Biochemist: The target is a PPOX class F420-dependent oxidoreductase from Mycobacteriales, possibly just one domain of it: MTVIPESHTDLLTRPLFGHLATIRPDGTAQSNPVWYIWDGEVVQFTFSTKQQKHRNVLTNPHVALSIQDPEDPYRYLEVRGIVETVDPDPNGGEFFMKLNTHYNGPFTESLYPTEGGIYTMRPTSTSKQGQ

The starting design is a 94-residue minibinder: SFAVGFFEDMGPGEVFPLAPYVRQEAEKRGLSEKEVVEEIFRELVENYGVDPELAKKAGEKLYKFVENLQKVTKKDVEELLELLEKVSEAVNAN

The two are predicted to dock like this:
Amino acid sequence: MTVIPESHTDLLTRPLFGHLATIRPDGTAQSNPVWYIWDGEVVQFTFSTKQQKHRNVLTNPHVALSIQDPEDPYRYLEVRGIVETVDPDPNGGEFFMKLNTHYNGPFTESLYPTEGGIYTMRPTSTSKQGQ
Amino acid sequence: SFAVGFFEDMGPGEVFPLAPYVRQEAEKRGLSEKEVVEEIFRELVENYGVDPELAKKAGEKLYKFVENLQKVTKKDVEELLELLEKVSEAVNAN
Repeated sequence: MTVIPESHTDLLTRPLFGHLATIRPDGTAQSNPVWYIWDGEVVQFTFSTKQQKHRNVLTNPHVALSIQDPEDPYRYLEVRGIVETVDPDPNGGEFFMKLNTHYNGPFTESLYPTEGGIYTMRPTSTSKQGQ
Repeated sequence: SFAVGFFEDMGPGEVFPLAPYVRQEAEKRGLSEKEVVEEIFRELVENYGVDPELAKKAGEKLYKFVENLQKVTKKDVEELLELLEKVSEAVNAN
């Protein structure tokens, strides 16, 4: 059984904005818009190893991704999980370009600045509202 | 606003999402993309203490980036990111 409800899988497969909640080393919360991609098993993000989100995830891997349906403010999915791996983005930003193509369509060259990471979250529980 | 969240933790993964965000907001609200960018940076100046000259420069660069998204170069991305990181530093210092 998957923790992702079948009724809301469209919120993970569509190129939408999600809000990723992370916990700072001092225990306070942070929530920021992110791009994501779901392969049916894990949800992946990319951001720079210089960003606060990177430090947050390294000290506390528990995160939550909240996705509101842009067409219905009362419909949403929250995916709670654990960031299991943080890997370098290979070949000058191959994963970023996959993600950028998912959201913006194809590009002819790599545009990714260096220092990106691939953050792999395994969903552990979910909450939902709406149909 | 939603856009401020990008500036609270800015990095390369936030530069590209700003373009579809601006386009989506312009379409949803019946505004031009330029008006959306101006609104974002007006909020950052007024509510988050961003220097108006920095905001003007960053906003102009962001608008050109959105306008020419499919033709941007790696240098364009790096120049925009540098400006947006300075804006982010100001937001986080406020």

Where do they meet?

Structural biologist: The binder's first two helices cover a largely hydrophobic surface around target F17, P33, W35 and F96. Binder D9 and E14 pair with target K53 at a polar edge, while a later loop and helix reach the target's stretch from N104 to P113. All structures and binding changes here come from computer prediction, with nothing measured in the lab.

Biochemist: What does the binder substitution G13S do?

Structural biologist: It is expected to make little difference, so the starting design remains the running best. G13, in helix 2, has no lasting contact. Serine rests against target T46 and F47 and hydrogen-bonds to the backbone of T46, but these contacts bring no clear gain.

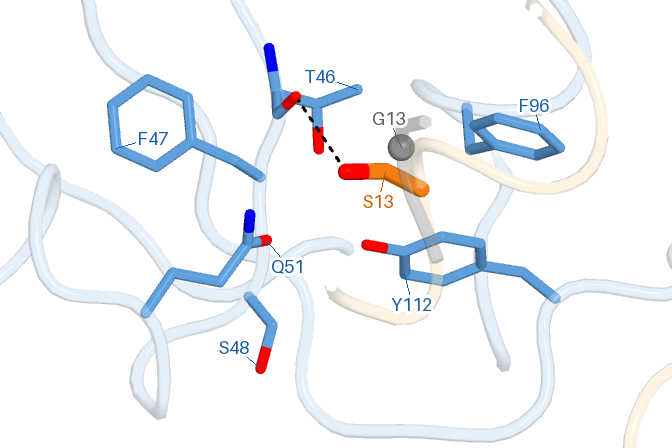
G13S near target T46 and F47, with the old side chain in gray, the new one in orange and target residues in blue. These views use one predicted model apiece and draw its polar contacts as dashes; a bond that most other predictions lack is treated as absent in the text.

Biochemist: And P12T, next door?

Structural biologist: That is expected to hurt, and is dropped. Binder P12 lies against target S48 and P113, whereas the threonine variant has no reliable placement. Proline's rigid ring may both fit this spot and help set the start of helix 2.

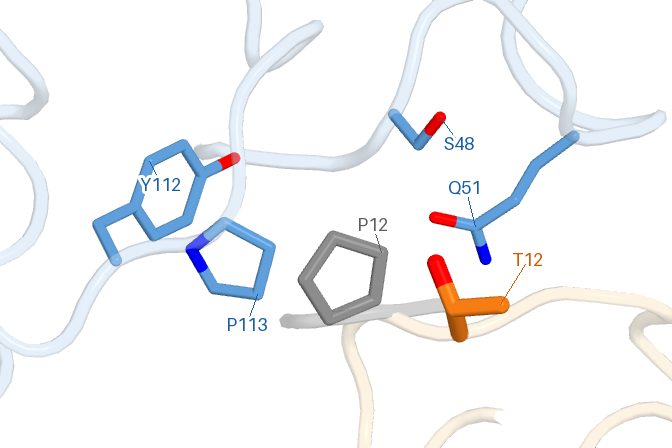
P12T, laid onto the earlier design's pose, beside target S48 and P113.

Biochemist: What about Q70I, in the later loop?

Structural biologist: It is expected to hurt badly, so glutamine stays. Binder Q70 hydrogen-bonds to the backbone of target N104 and leans on target F107. With isoleucine, the binding arrangement becomes uncertain. A hydrocarbon side chain cannot make that hydrogen bond, which may explain the loss.

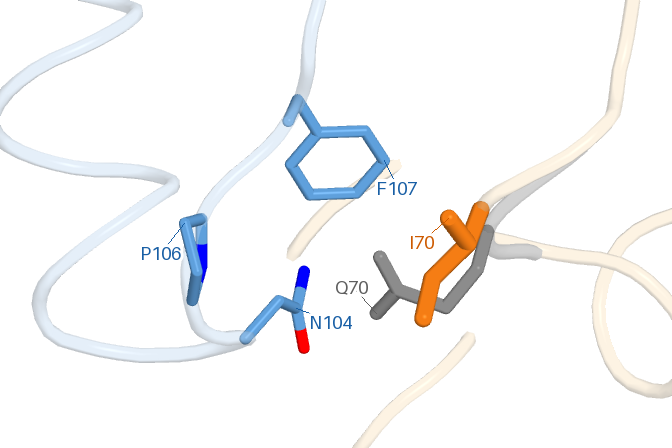
Q70I, laid onto the earlier design's pose, near target N104 and F107.

Biochemist: How does V77K fare?

Structural biologist: We expect it to hurt, and valine is retained. From helix 5, binder V77 makes a nonpolar contact with target P113. The lysine variant cannot be docked with confidence, perhaps because a long, charged side chain suits that surface poorly.

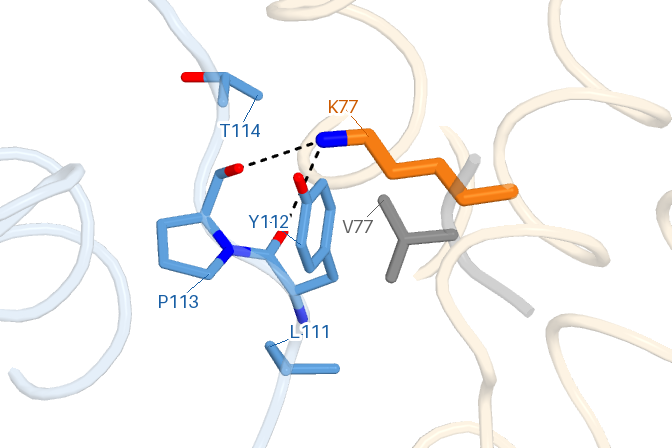
V77K beside target L111, Y112 and P113.

Biochemist: Back at position 12, what does P12L give?

Structural biologist: This too is expected to hurt, so proline stays. Again, no trustworthy pose replaces the one with binder P12 against target S48 and P113. Since both a polar and a hydrophobic replacement lose ground, proline's shape or backbone restraint probably matters more than greasiness.

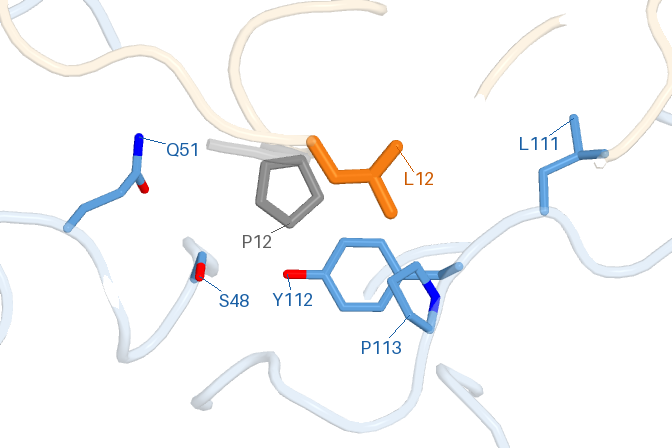
P12L near target S48 and P113.

Biochemist: And G11N, in the loop before helix 2?

Structural biologist: Asparagine is expected to hurt and is set aside. Binder G11 only grazes target Q51, and the variant's position on the target is unclear. So small a contact explains little, though the turn may need glycine's backbone freedom.

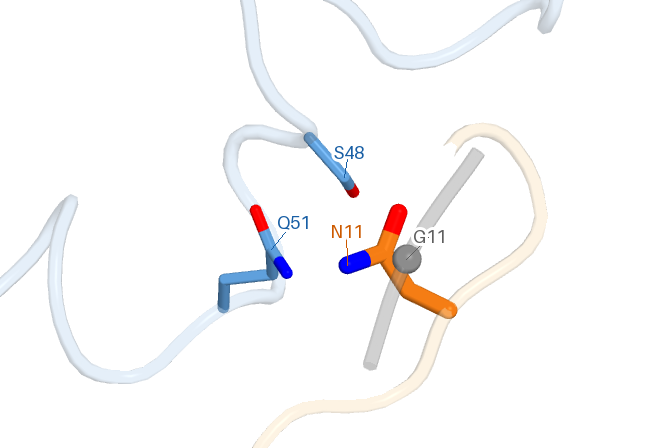
G11N near target S48 and Q51.

Biochemist: What happens with Q24S?

Structural biologist: Predicted binding is essentially unchanged, and the starting design is still the running best. Binder Q24, farther along helix 2, just brushes target F17, and serine makes no persistent contact. There seems to be little to lose here.

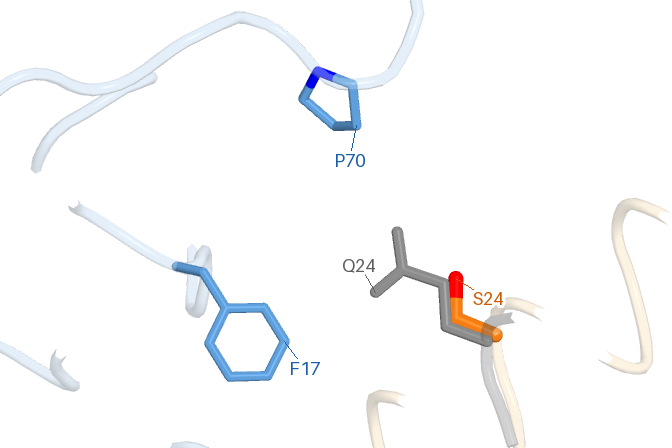
Q24S with target F17 and P70.

Biochemist: And the trial with P17L?

Structural biologist: It is expected to help, and becomes the running best. Binder P17, within helix 2, sits against target F17 and W35. Leucine keeps both contacts and also reaches target V34. It probably fills this hydrophobic patch more fully, and it restores the backbone NH that proline lacks, which may steady the helix.

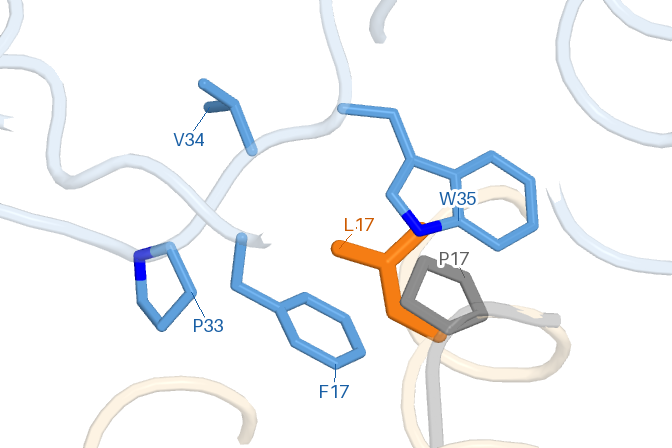
P17L among target F17, V34 and W35.

Biochemist: What does G13S do with P17L in place?

Structural biologist: This time it is expected to help, making G13S/P17L the running best. Glycine here only skims target F96 and Y112, while serine settles against target W35. Binder P12 gains contact with target F96 and binder K74 with target L111, although binder L69 loses target N104 and F107. Leucine, one helical turn away, may position serine differently, which could explain why the same substitution was neutral before.

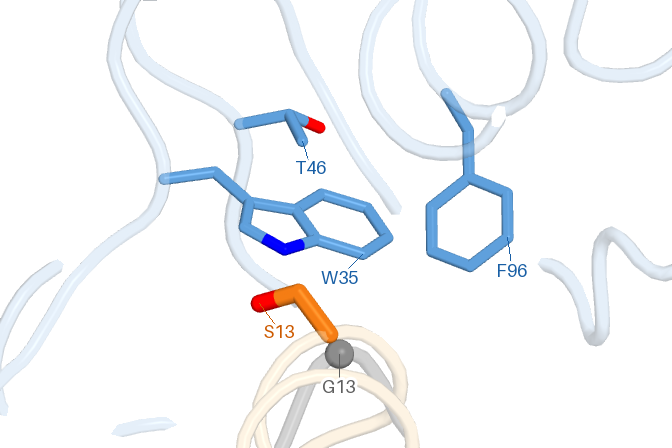
G13S near target W35, T46 and F96.

Biochemist: What is the outcome for E14R?

Structural biologist: It is expected to hurt severely, so glutamate stays. Binder E14, in helix 2, hydrogen-bonds to target Q51 and forms a salt bridge with target K53. The arginine variant has no dependable pose. Reversing the charge puts one positive group near another, likely turning attraction into repulsion.

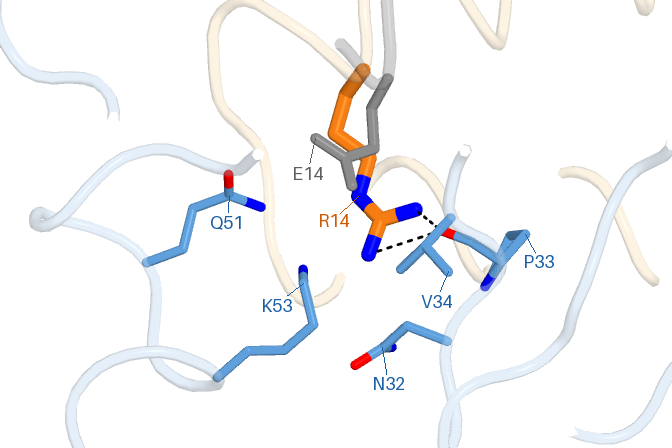
E14R beside target Q51 and K53.

Biochemist: How about P20Y?

Structural biologist: That is expected to help greatly, and G13S/P17L/P20Y takes over as the running best. Binder P20 has only a glancing contact with target N104. Tyrosine lies against target F17, Y103 and N104 and hydrogen-bonds to the backbone of target P15. Its ring appears to suit the aromatic neighbors while its hydroxyl finds a polar partner, and removing another proline may benefit helix 2.

Elsewhere, binder S13 gains hydrogen bonds to target W35 and the T46 backbone, and binder F6 picks up target F17. Binder K74 loses its contacts with target E109 and L111.

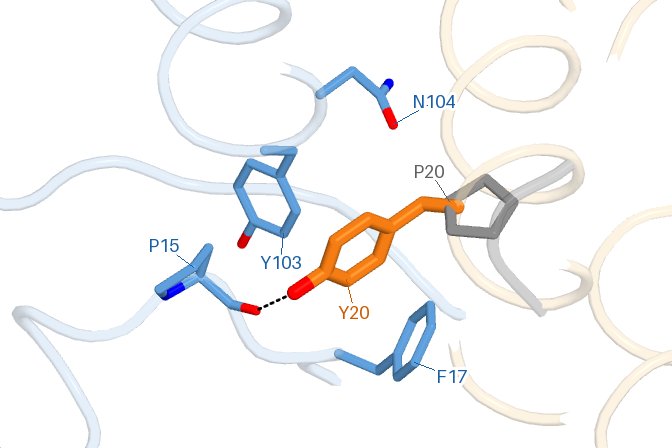
P20Y among target P15, F17, Y103 and N104.

Biochemist: What does F6Y do in helix 1?

Structural biologist: It is expected to hurt, and is not carried forward. Binder F6 nestles against target F17 and P33, but tyrosine holds no stable contact. Binder F2 also loses target F17 and H19, and binder D9 loses a backbone hydrogen bond to target K53. New contacts from helix 5 to target L111 and P113 do not compensate. The added hydroxyl may be hard to accommodate on this nonpolar patch.

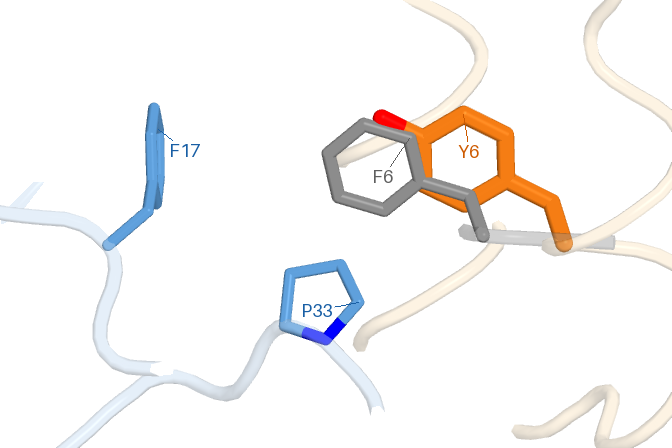
F6Y near target F17 and P33.

Biochemist: And T73S, in the loop before helix 5?

Structural biologist: No real change is expected, so the running best stands. Threonine and serine both make only marginal contact with target E109 and L111, suggesting that threonine's methyl group contributes little.

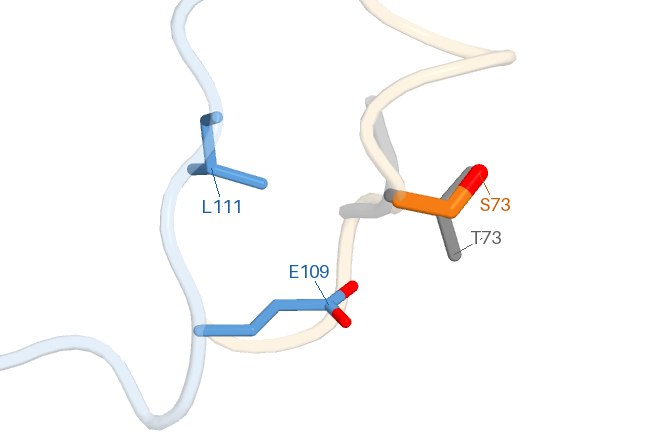
T73S near target E109 and L111.

Biochemist: What about F6S?

Structural biologist: It is expected to hurt a great deal, and phenylalanine stays. Serine gives up the contacts with target F17 and P33. Binder S13 also loses both hydrogen bonds, and binder L17 loses target Y103, though binder P12 and E78 gain target Y112 and P113, respectively. Together with the tyrosine result, this suggests the spot wants a large, wholly nonpolar side chain that helps seat the rest of the interface.

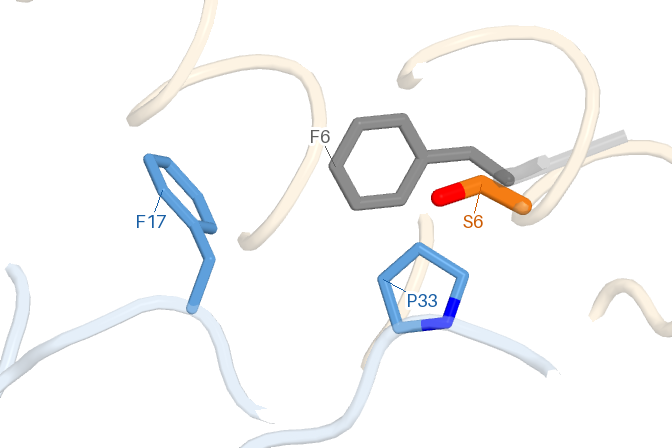
F6S near target F17 and P33.

Biochemist: How does E82A compare?

Structural biologist: It is expected to be about neutral, and is not adopted. Neither glutamate nor alanine at this helix 5 position stays in touch with the target, which fits the lack of effect.

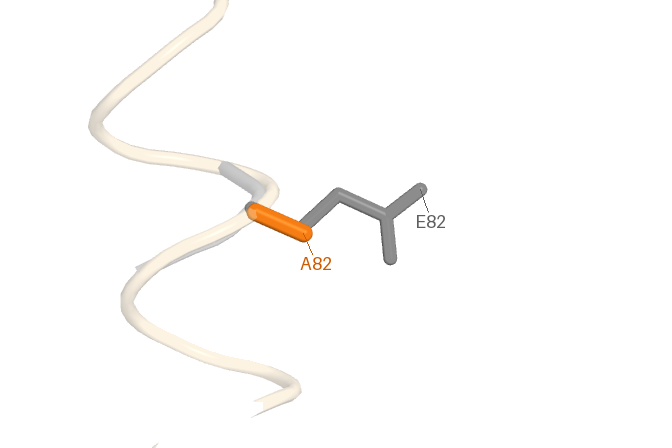
E82A, with no target residue close enough to be drawn.

Biochemist: And L17F?

Structural biologist: The substitution is expected to hurt, so leucine stays. Binder L17 now contacts target F17, V34, W35 and Y103, and phenylalanine keeps only the first three. Binder S13 loses its two hydrogen bonds and binder Y20 its bond to target P15, while binder K74, V77 and E78 gain contact with target P113. Leucine seems the right size, reaching farther than proline without displacing its neighbors as the bulkier ring may.

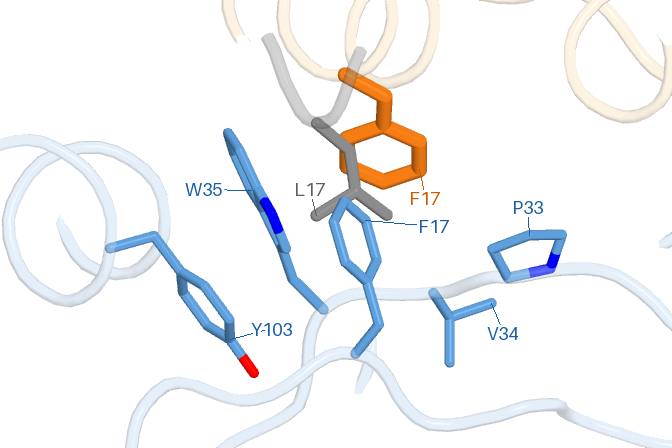
L17F among target F17, V34, W35 and Y103.

Biochemist: Which design comes out best overall?

Structural biologist: G13S/P17L/P20Y, with all three substitutions along one face of helix 2. It is predicted to bind far better than the starting design, and its modelled interface is confident. Its sequence is: SFAVGFFEDMGPSEVFLLAYYVRQEAEKRGLSEKEVVEEIFRELVENYGVDPELAKKAGEKLYKFVENLQKVTKKDVEELLELLEKVSEAVNAN

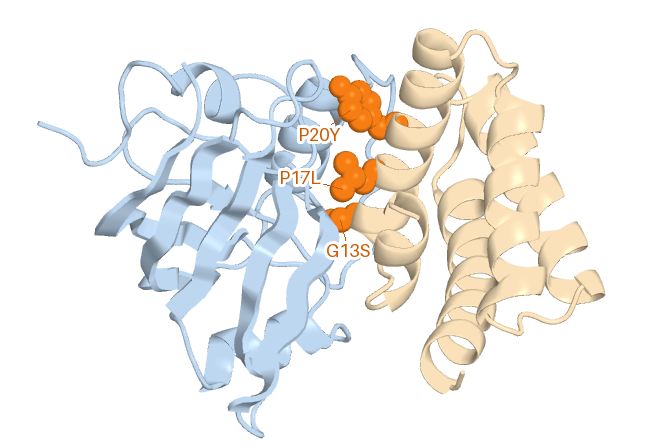
The whole final complex, with the target in pale blue, the binder in pale orange and the G13S/P17L/P20Y side chains as orange spheres.

Biochemist: So what does this target want from a binder?

Structural biologist: The predictions favor close, well-sized hydrophobic contacts around target F17, P33 and W35. On the binder, that means phenylalanine at 6, leucine at 17 and tyrosine at 20, whose hydroxyl can reach the target backbone. Serine at 13 helps once L17 is present. Binder F2 and F16 also make nonpolar contacts, and binder D9 pairs with target K53, though no trial tests those three.

Around that core, the predictions favor keeping binder G11 and P12 at the entry to helix 2, a negative charge at 14 facing target K53, glutamine at 70 for the target N104 backbone, and a compact nonpolar residue at 77. They argue against a polar group at 6, a positive charge at 14 or 77, an aromatic ring or proline at 17, and losing the hydrogen bond at 70. Binder positions 24, 73 and 82 tolerate the smaller residues tried, but offer no predicted gain.